A tryptophan on one of the target's helices is the landmark of this binding site, and several side chains of the starting binder gather around it. The target is a tetratricopeptide repeat-containing protein from Actinomycetes, possibly a single domain of it, and the binder is a 125-residue nanobody.

Target sequence: MLQRQVGNRYWQAHTWDSLGYAHHRLGQQSEAIRCYHHALALWREAAERYYEATTLTHLGDSHRAAGAPGLAQRAWRRALAVLELLGHPDAAQLRDRLHTAPEGLP

Starting nanobody: QVQLQESGGGTVQPGGSLKLSCSAAPERTSSILDMGWFRQAPGQEREFVAGIDWRTGGAYYADSVKGRFTISRDNAMNAVYLQMNSVKAEDTAVYYCAAPVARRLGGTLSTEDYWGQGTQVTVSS

Modelled complex:
Amino acid sequence: MLQRQVGNRYWQAHTWDSLGYAHHRLGQQSEAIRCYHHALALWREAAERYYEATTLTHLGDSHRAAGAPGLAQRAWRRALAVLELLGHPDAAQLRDRLHTAPEGLP
Amino acid sequence: QVQLQESGGGTVQPGGSLKLSCSAAPERTSSILDMGWFRQAPGQEREFVAGIDWRTGGAYYADSVKGRFTISRDNAMNAVYLQMNSVKAEDTAVYYCAAPVARRLGGTLSTEDYWGQGTQVTVSS
Repeated sequence: MLQRQVGNRYWQAHTWDSLGYAHHRLGQQSEAIRCYHHALALWREAAERYYEATTLTHLGDSHRAAGAPGLAQRAWRRALAVLELLGHPDAAQLRDRLHTAPEGLP
Repeated sequence: QVQLQESGGGTVQPGGSLKLSCSAAPERTSSILDMGWFRQAPGQEREFVAGIDWRTGGAYYADSVKGRFTISRDNAMNAVYLQMNSVKAEDTAVYYCAAPVARRLGGTLSTEDYWGQGTQVTVSS
């Protein structure tokens, strides 16, 4: 394994996620989504399941902002599945988000 | 455009502690995405050490330093710190501060990676 390349890709994945968020905040959702997919590819290569889930959550937020609620729900459910496999406490917060998603509810 | 200035390097005994600092001065149309530390030992390639997500303050670490090093930030000063505890001989290296910065030009973001000049850390028995 090339440890130095893994460490650089780890840094790069975090940076792609941060850039995606910057685009998201500017309303540039197509650019945000592209950034998040770059981060996701790097997370999967590095086997970083928790950070994969955090970026999937961000991806869902951008899909919702882009008017694609089906894609948002898919991204959030994939993030939740990862967090549940990890037994991570963040799963509870994401479950709550899915239950209060914009179509509505109570 | 962005100037990174490191400080705090020096000689420390194995098991000892040292704190590195780095500050940045980005332009008003620029925003720091992350800040962090890399290191390079003689004859080796530069490797990632620790980073921090500038929006959330979330810290992340290379496996080789988890539990021993802590990265932190001061948003007001655009500064990042690396607290090095329980240092080992293999921590000897030049430590570089790094900051990917997003610059808004019109409606477009572009990114540039900025690097400091490095500060030497030597762990000597």

All structures and outcomes here come from computation, and none is a laboratory measurement. Residues are numbered sequentially along each chain, without an antibody numbering scheme. Every replacement is made in the binder, whose three binding loops are CDR1, CDR2 and CDR3. Each trial starts from the best design so far and is judged against it, and only improvements are carried forward.

Q: In CDR3, Arg104 rests against target Leu26, and Gly107 makes a backbone hydrogen bond to target Gln28. How does Arg104Tyr/Gly107Leu alter the interaction?

A: It leaves the predicted interaction essentially unaltered. Both contacts survive, probably because a tyrosine ring can cover a leucine much as arginine's long stem does, and a backbone bond needs no particular side chain.

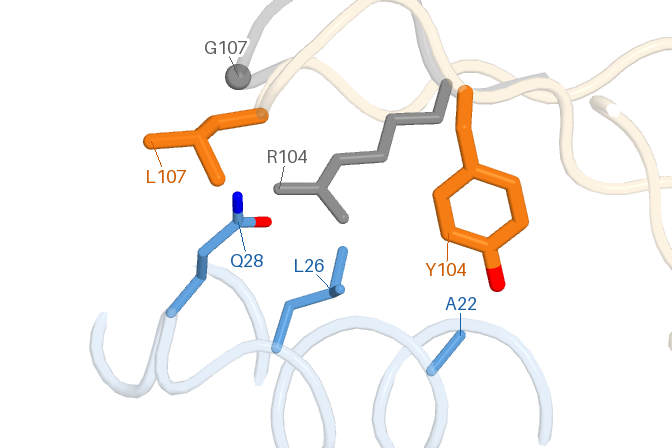
Arg104Tyr/Gly107Leu, with old side chains in gray, new ones in orange, and target Ala22, Leu26 and Gln28 in blue. Each close-up shows one of several predicted models, with close polar atoms joined by dashes; the text follows the consensus of the predictions, so the two can differ.

Q: In CDR1, Leu33 lies against target Ser18 and Leu19, while Gly36 grazes target Trp11. Does Leu33Gln/Gly36Pro damage the interface?

A: Yes, binding likely suffers badly. No reliable pose emerges, so there are no new contacts to read. Glutamine may be too polar beside a leucine, and proline may distort the backbone, but their effects cannot be separated.

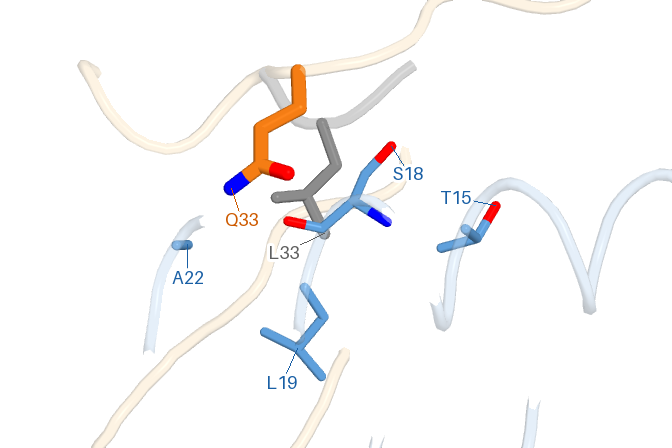
Leu33Gln, overlaid on the earlier pose, with target Thr15, Ser18, Leu19 and Ala22.

Q: Asp53 in CDR2 sits near another negative charge, target Asp17. Would Asp53Tyr make the binder better?

A: Probably, yes. Predicted binding improves, and Tyr53 is carried forward. It lies against target His14 and hydrogen-bonds to it. Binder Arg55 gains a salt bridge to target Asp17 and a hydrogen bond to target Ser18, while binder Asp34 now meets target Thr15. The tyrosine plausibly helps both by adding contact and by removing a repelling charge.

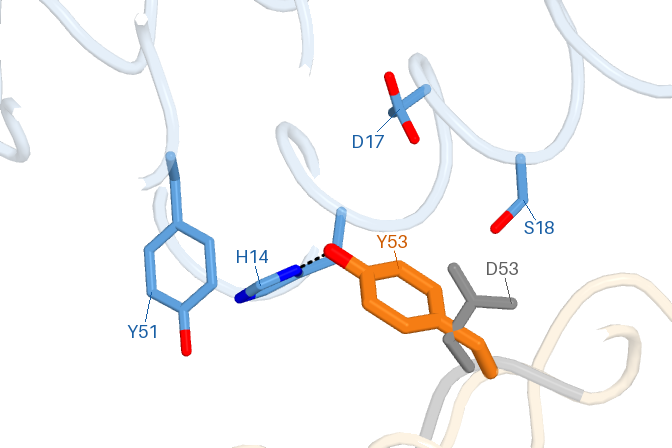
Asp53Tyr with target His14, Asp17, Ser18 and Tyr51.

Q: Neither Ser110 nor Asp113 in CDR3 has a lasting contact with the target. Does Ser110Arg/Asp113Gln leave affinity intact?

A: No, predicted affinity drops. Gln113 touches target Trp11 and hydrogen-bonds to it, but binder Asp34 loses target Thr15 and binder Arg55 loses its bond to target Ser18. Those losses may outweigh the gain, or the more positive loop may be unfavorable.

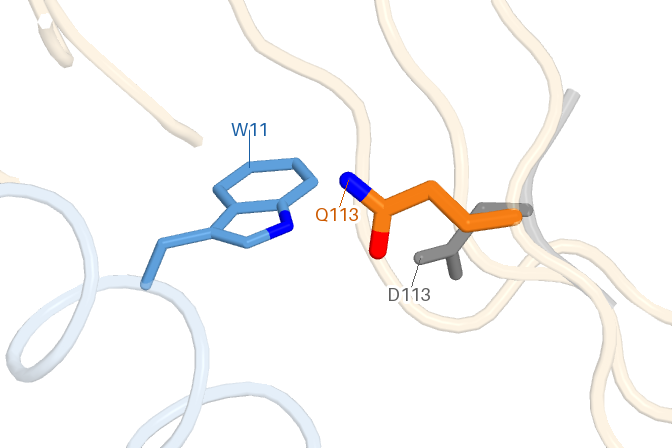
Asp113Gln beside target Trp11.

Q: Thr56 in CDR2 has no consistent target partner, while Leu109 in CDR3 nestles among target Leu19, Ala22, His23 and Leu26. What is the call on Thr56Gly/Leu109Phe: keep, cut or indifferent?

A: Cut; modelled binding worsens. The pose shifts, and Phe109 meets target Trp16, Glu31 and Cys35. Binder Arg55 loses its salt bridge and hydrogen bond, and binder Phe48 leaves target Gly7. The ring may be too bulky for leucine's place, though glycine could also loosen CDR2.

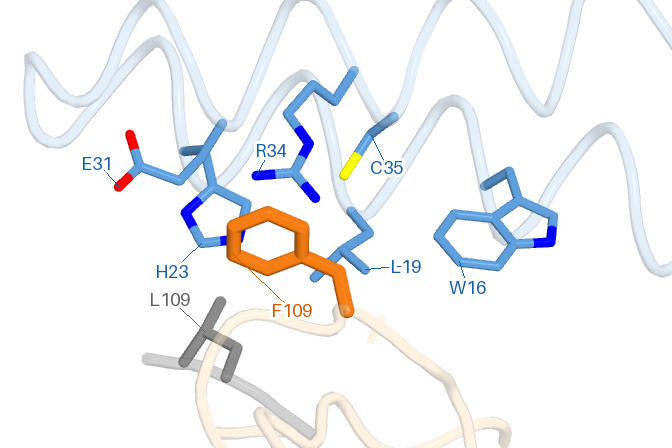
Leu109Phe, with the old binder overlaid on the new pose, near target Trp16, Leu19, His23, Glu31 and Cys35.

Q: Binder Gly36 only brushes target Trp11. Should I worry that Gly36Asn might wreck binding?

A: Yes, binding is predicted to worsen greatly. Asn36 itself still hardly reaches the tryptophan, but binder Asp34 and Tyr60 both lose contact with it. Some new contacts form elsewhere, and binder Asp63 comes near the like charge of target Glu48. A side chain at position 36 seems to disturb how its neighbors fit around the ring.

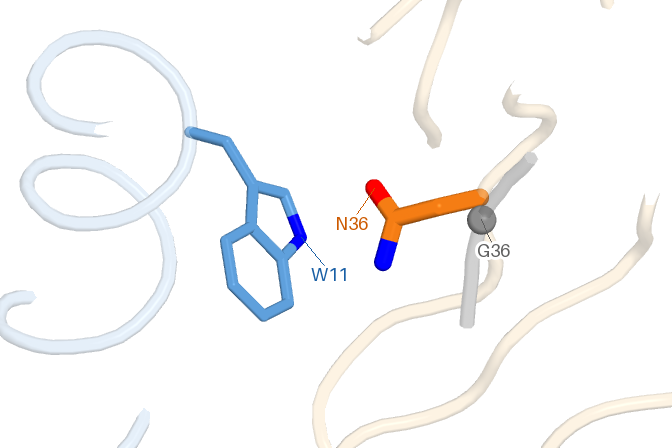
Gly36Asn beside target Trp11.

Q: Binder Gly36 lies at the edge of target Trp11, and binder Gly107 has a backbone bond to target Gln28 in the starting design. How does Gly36Phe/Gly107His alter the interaction?

A: The predicted interaction is severely diminished, and the binder cannot be placed with confidence. Phe36 is the likelier cause, since asparagine alone is damaging there and position 107 accepts leucine in the first trial.

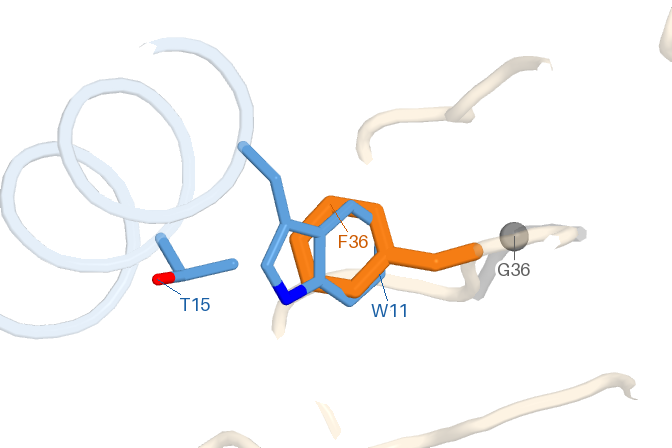
Gly36Phe, overlaid on the earlier pose, with target Trp11 and Thr15.

Q: Tyr60 in CDR2 presses against target Tyr10, Trp11 and His14, and binder Leu109 against target Leu19, Ala22, His23 and Leu26. Does Tyr60His/Leu109Met damage the interface?

A: Yes, binding likely suffers heavily, and no trustworthy pose is found. Two separate patches change together. Histidine may cover the target's aromatic cluster less well, and flexible methionine may fit less snugly than leucine.

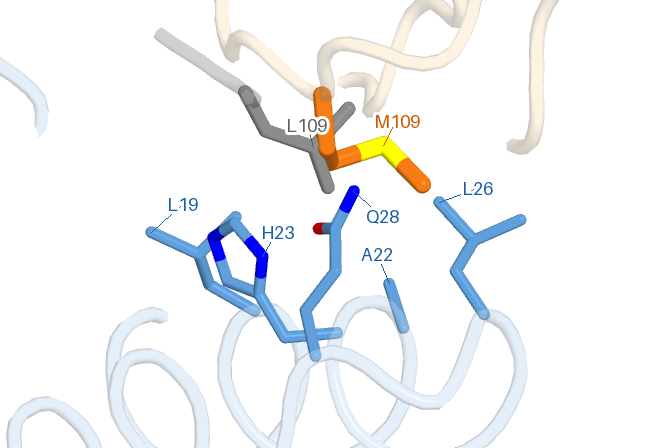
Leu109Met with target Leu19, Ala22, His23, Leu26 and Gln28.

Q: Binder Tyr53 leans on target His14 and hydrogen-bonds to it. Would Tyr53Met make the binder better?

A: Probably not; the prediction looks worse. Met53 only skims target His14, Asp17 and Ser18, and binder Arg55 trades its hydrogen bond with target Ser18 for one with target His58. Methionine is also uncharged, which suggests that tyrosine's ring and hydroxyl contribute something beyond neutrality.

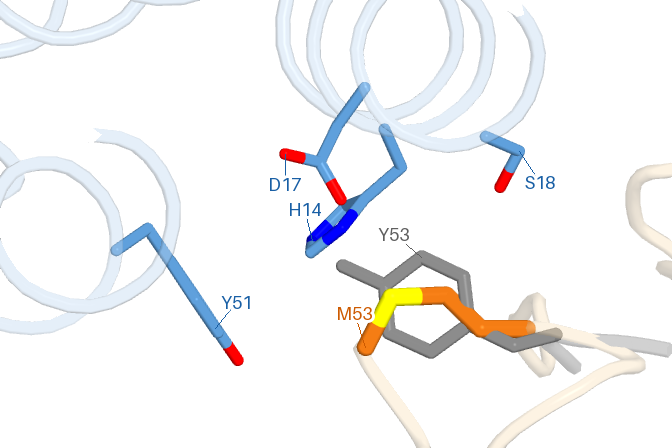
Tyr53Met with target His14, Asp17, Ser18 and Tyr51.

Q: Binder Thr56 makes no regular target contact, and Pro100 in CDR3 sits against target Trp11 and Thr15. Does Thr56Asp/Pro100Ala leave affinity where it is?

A: No, computed affinity actually increases, and both replacements join the best design so far. Ala100 keeps proline's partners, binder Ala98 settles against target Trp11, and Asp56 finds no steady partner. Removing the rigid proline may let CDR3 fit the tryptophan better, although a contribution from Asp56 cannot be excluded.

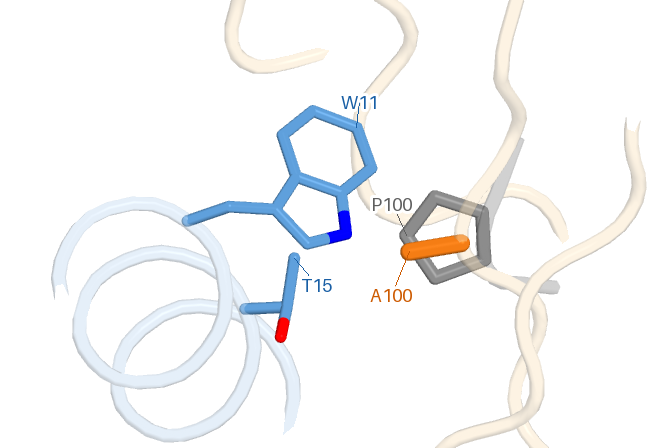
Pro100Ala with target Trp11 and Thr15.

Q: Asp34 in CDR1 touches target Trp11 and Thr15 and hydrogen-bonds to target Ser18, while binder Tyr53 engages target His14. Is Asp34Ile/Tyr53Asp one to keep, cut or treat with indifference?

A: Cut; predicted binding worsens sharply. Ile34 touches target Trp11, His14 and Thr15, but its side chain cannot hydrogen-bond. Asp53 gives up the histidine, and binder Tyr60 loses the tryptophan. Extra nonpolar contact apparently does not repay the lost polar bonds.

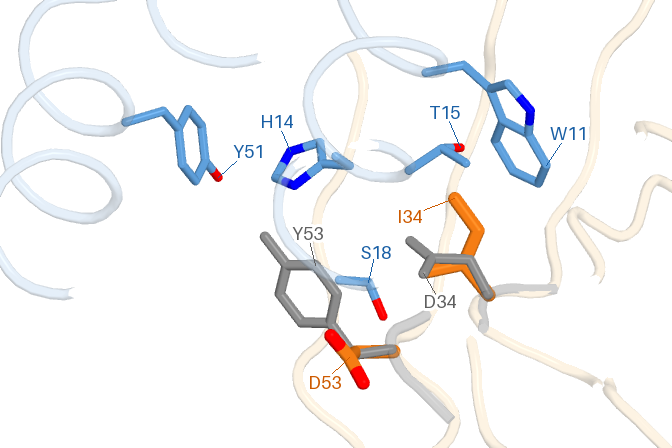
Asp34Ile/Tyr53Asp with target Trp11, His14, Thr15, Ser18 and Tyr51.

Q: With binder Tyr53 still paired with target His14, is Tyr53Asp alone a cause for worry?

A: Yes, binding is predicted to worsen. Asp53 loses the histidine and merely grazes target Ser18, which again points to the value of the ring. The setback is smaller than in the previous trial, suggesting that Asp34Ile does harm of its own there.

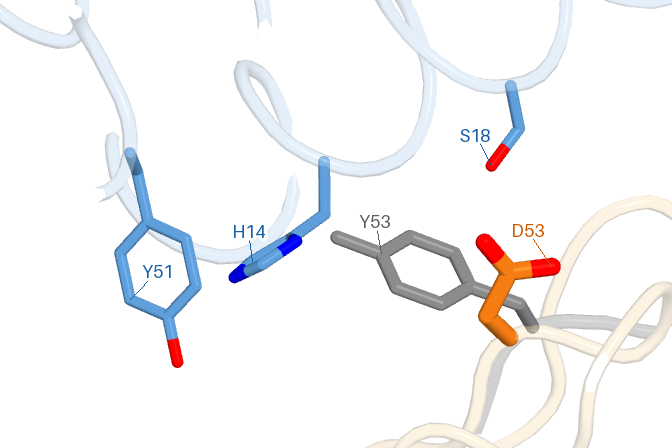
Tyr53Asp with target His14, Ser18 and Tyr51.

Q: Binder Tyr60 spans target Tyr10, Trp11 and His14, and Thr108 in CDR3 just reaches target Arg34. How does Tyr60Arg/Thr108Leu alter the interaction?

A: The modelled interaction is greatly diminished. Arg60 hydrogen-bonds to target His14 but exchanges target Tyr10 and Trp11 for Trp43 and Tyr51. Leu108 has no stable contact. Losing the binder's ring from the aromatic cluster is the likelier explanation, though neither replacement is tested alone.

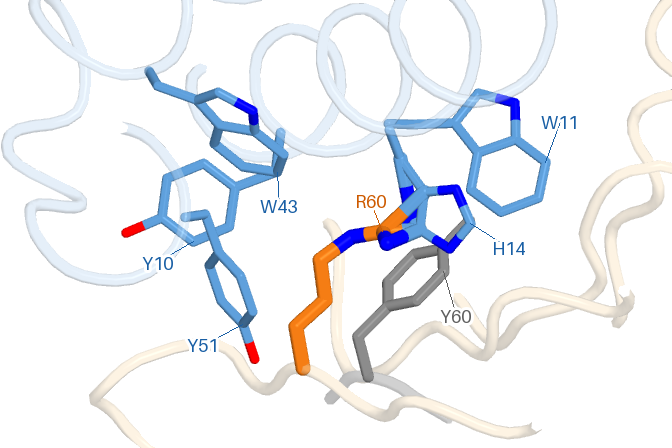
Tyr60Arg with target Tyr10, Trp11, His14, Trp43 and Tyr51.

Q: Met35 in CDR1 makes only glancing contact with target Trp11. Does Met35Tyr damage the interface?

A: No, binding likely holds about level, so Met35 stays. Tyr35 is just as peripheral. Binder Arg104 and Leu109 pick up target Glu31, the arginine through a salt bridge, while binder Ala98 loses the tryptophan. These changes may roughly cancel.

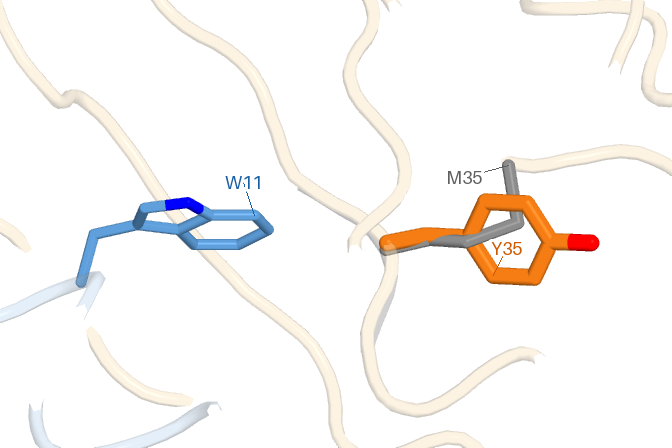
Met35Tyr beside target Trp11.

Q: Binder Tyr60 covers target Tyr10, Trp11 and His14, and binder Leu109 now rests on target Leu19 and His23. Would Tyr60Lys/Leu109Lys make the binder better?

A: Probably not; the prediction looks far worse and gives no dependable pose. Each lysine brings a charge to a largely nonpolar contact, where shedding its surrounding water is probably costly.

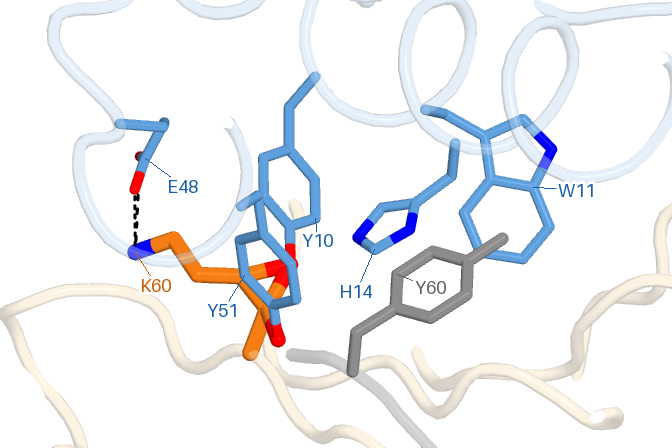
Tyr60Lys with target Tyr10, Trp11, His14, Glu48 and Tyr51.

Q: In CDR3, Ala98 lies against target Trp11, which Ala99 scarcely reaches. Does Ala98Gly/Ala99Leu leave affinity intact?

A: Yes, expected affinity is about the same, and the pair is not adopted. Both new residues only brush the tryptophan, and binder Tyr60 loses target Tyr10. The small contact from Ala98 seems dispensable, at least in this combination.

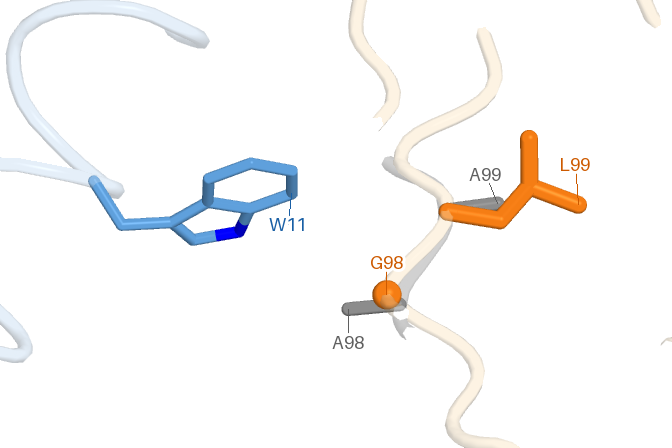
Ala98Gly/Ala99Leu beside target Trp11.

Q: In CDR3, Ser110 skims target Leu19 and Thr111 sits against it. What is the call on Ser110Glu/Thr111Ser: keep, cut or indifferent?

A: Keep; predicted binding improves, and both replacements are carried forward. Their own contacts are unchanged and do not explain the gain. Elsewhere, binder Leu109 adds a backbone hydrogen bond to target His23 and binder Phe38 meets target Asn8, while binder Phe48 leaves target Gly7. The loop may be settling into a better position.

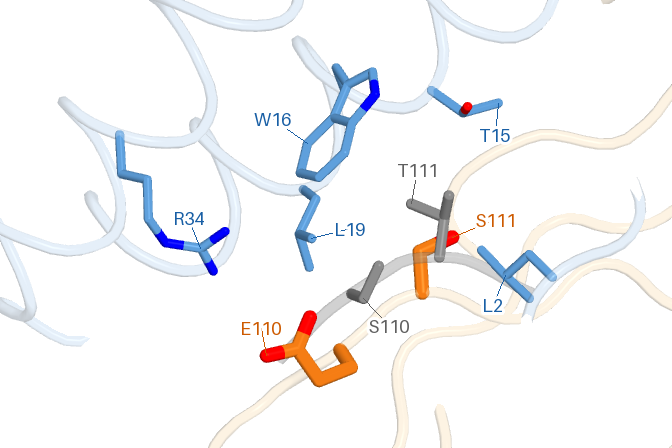
Ser110Glu/Thr111Ser with target Thr15, Trp16, Leu19 and Arg34.

Q: Binder Asp34 touches target Trp11 and Thr15 and hydrogen-bonds to target Ser18, and binder Ser111 contacts target Leu19. Should I worry about Asp34Ile/Ser111Thr?

A: Yes, binding is predicted to worsen. Ile34 adds contact with target His14, and Thr111 with target Thr15. However, target Ser18 loses its hydrogen bonds to binder positions 34 and 55, and the backbone bond to target His23 disappears. As in the earlier Ile34 trial, more packing seems a poor exchange for hydrogen bonds, though Thr111 may share the blame.

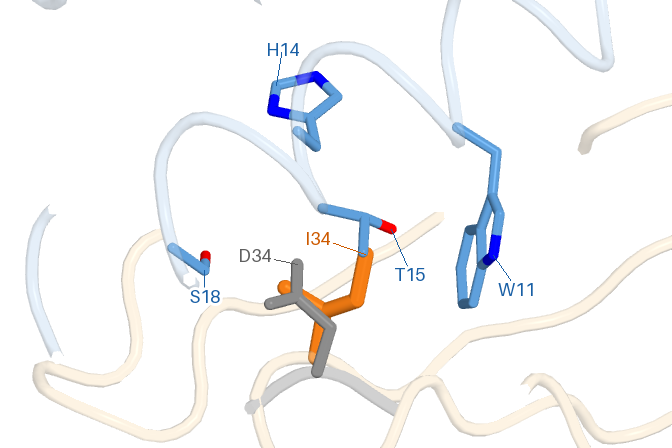
Asp34Ile with target Trp11, His14, Thr15 and Ser18.

The best design overall carries Asp53Tyr/Thr56Asp/Pro100Ala/Ser110Glu/Thr111Ser. It is predicted to bind far better than the starting nanobody, and its interface is modelled with confidence.

Final nanobody: QVQLQESGGGTVQPGGSLKLSCSAAPERTSSILDMGWFRQAPGQEREFVAGIYWRDGGAYYADSVKGRFTISRDNAMNAVYLQMNSVKAEDTAVYYCAAAVARRLGGTLESEDYWGQGTQVTVSS

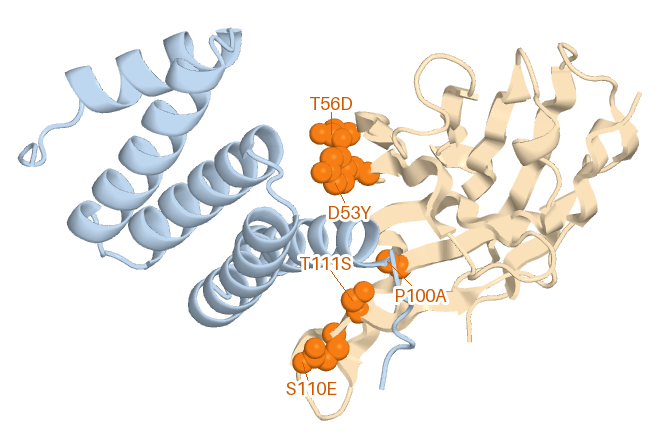
The whole final complex, with the target in pale blue, the binder in pale orange and side chains that differ from the start as orange spheres.

The predictions favor a binder that surrounds target Trp11 with aromatic side chains, here framework Phe38 and Phe48 together with Tyr60, while keeping glycine at position 36. Further along the target helix, they favor specific polar partners: binder Tyr53 for target His14, binder Arg55 for target Asp17, and both Asp34 and Arg55 for target Ser18. Around target Leu19, the medium-sized nonpolar side chains of binder Leu33 and Leu109 appear to suit the surface. Binder Asp56 with Ala100, and Glu110 with Ser111, are favored as pairs, whereas positions 35, 98, 99, 104 and 107 tolerate some change without benefit.

The predictions argue against adding a side chain at binder position 36 or giving up the tyrosine at 53. They also disfavor every variant that replaces binder Leu33, Asp34, Tyr60 or Leu109, although that evidence comes from paired replacements. On this target, an added contact appears to be worth little if it unsettles the packing around Trp11 or the hydrogen bonds to Ser18.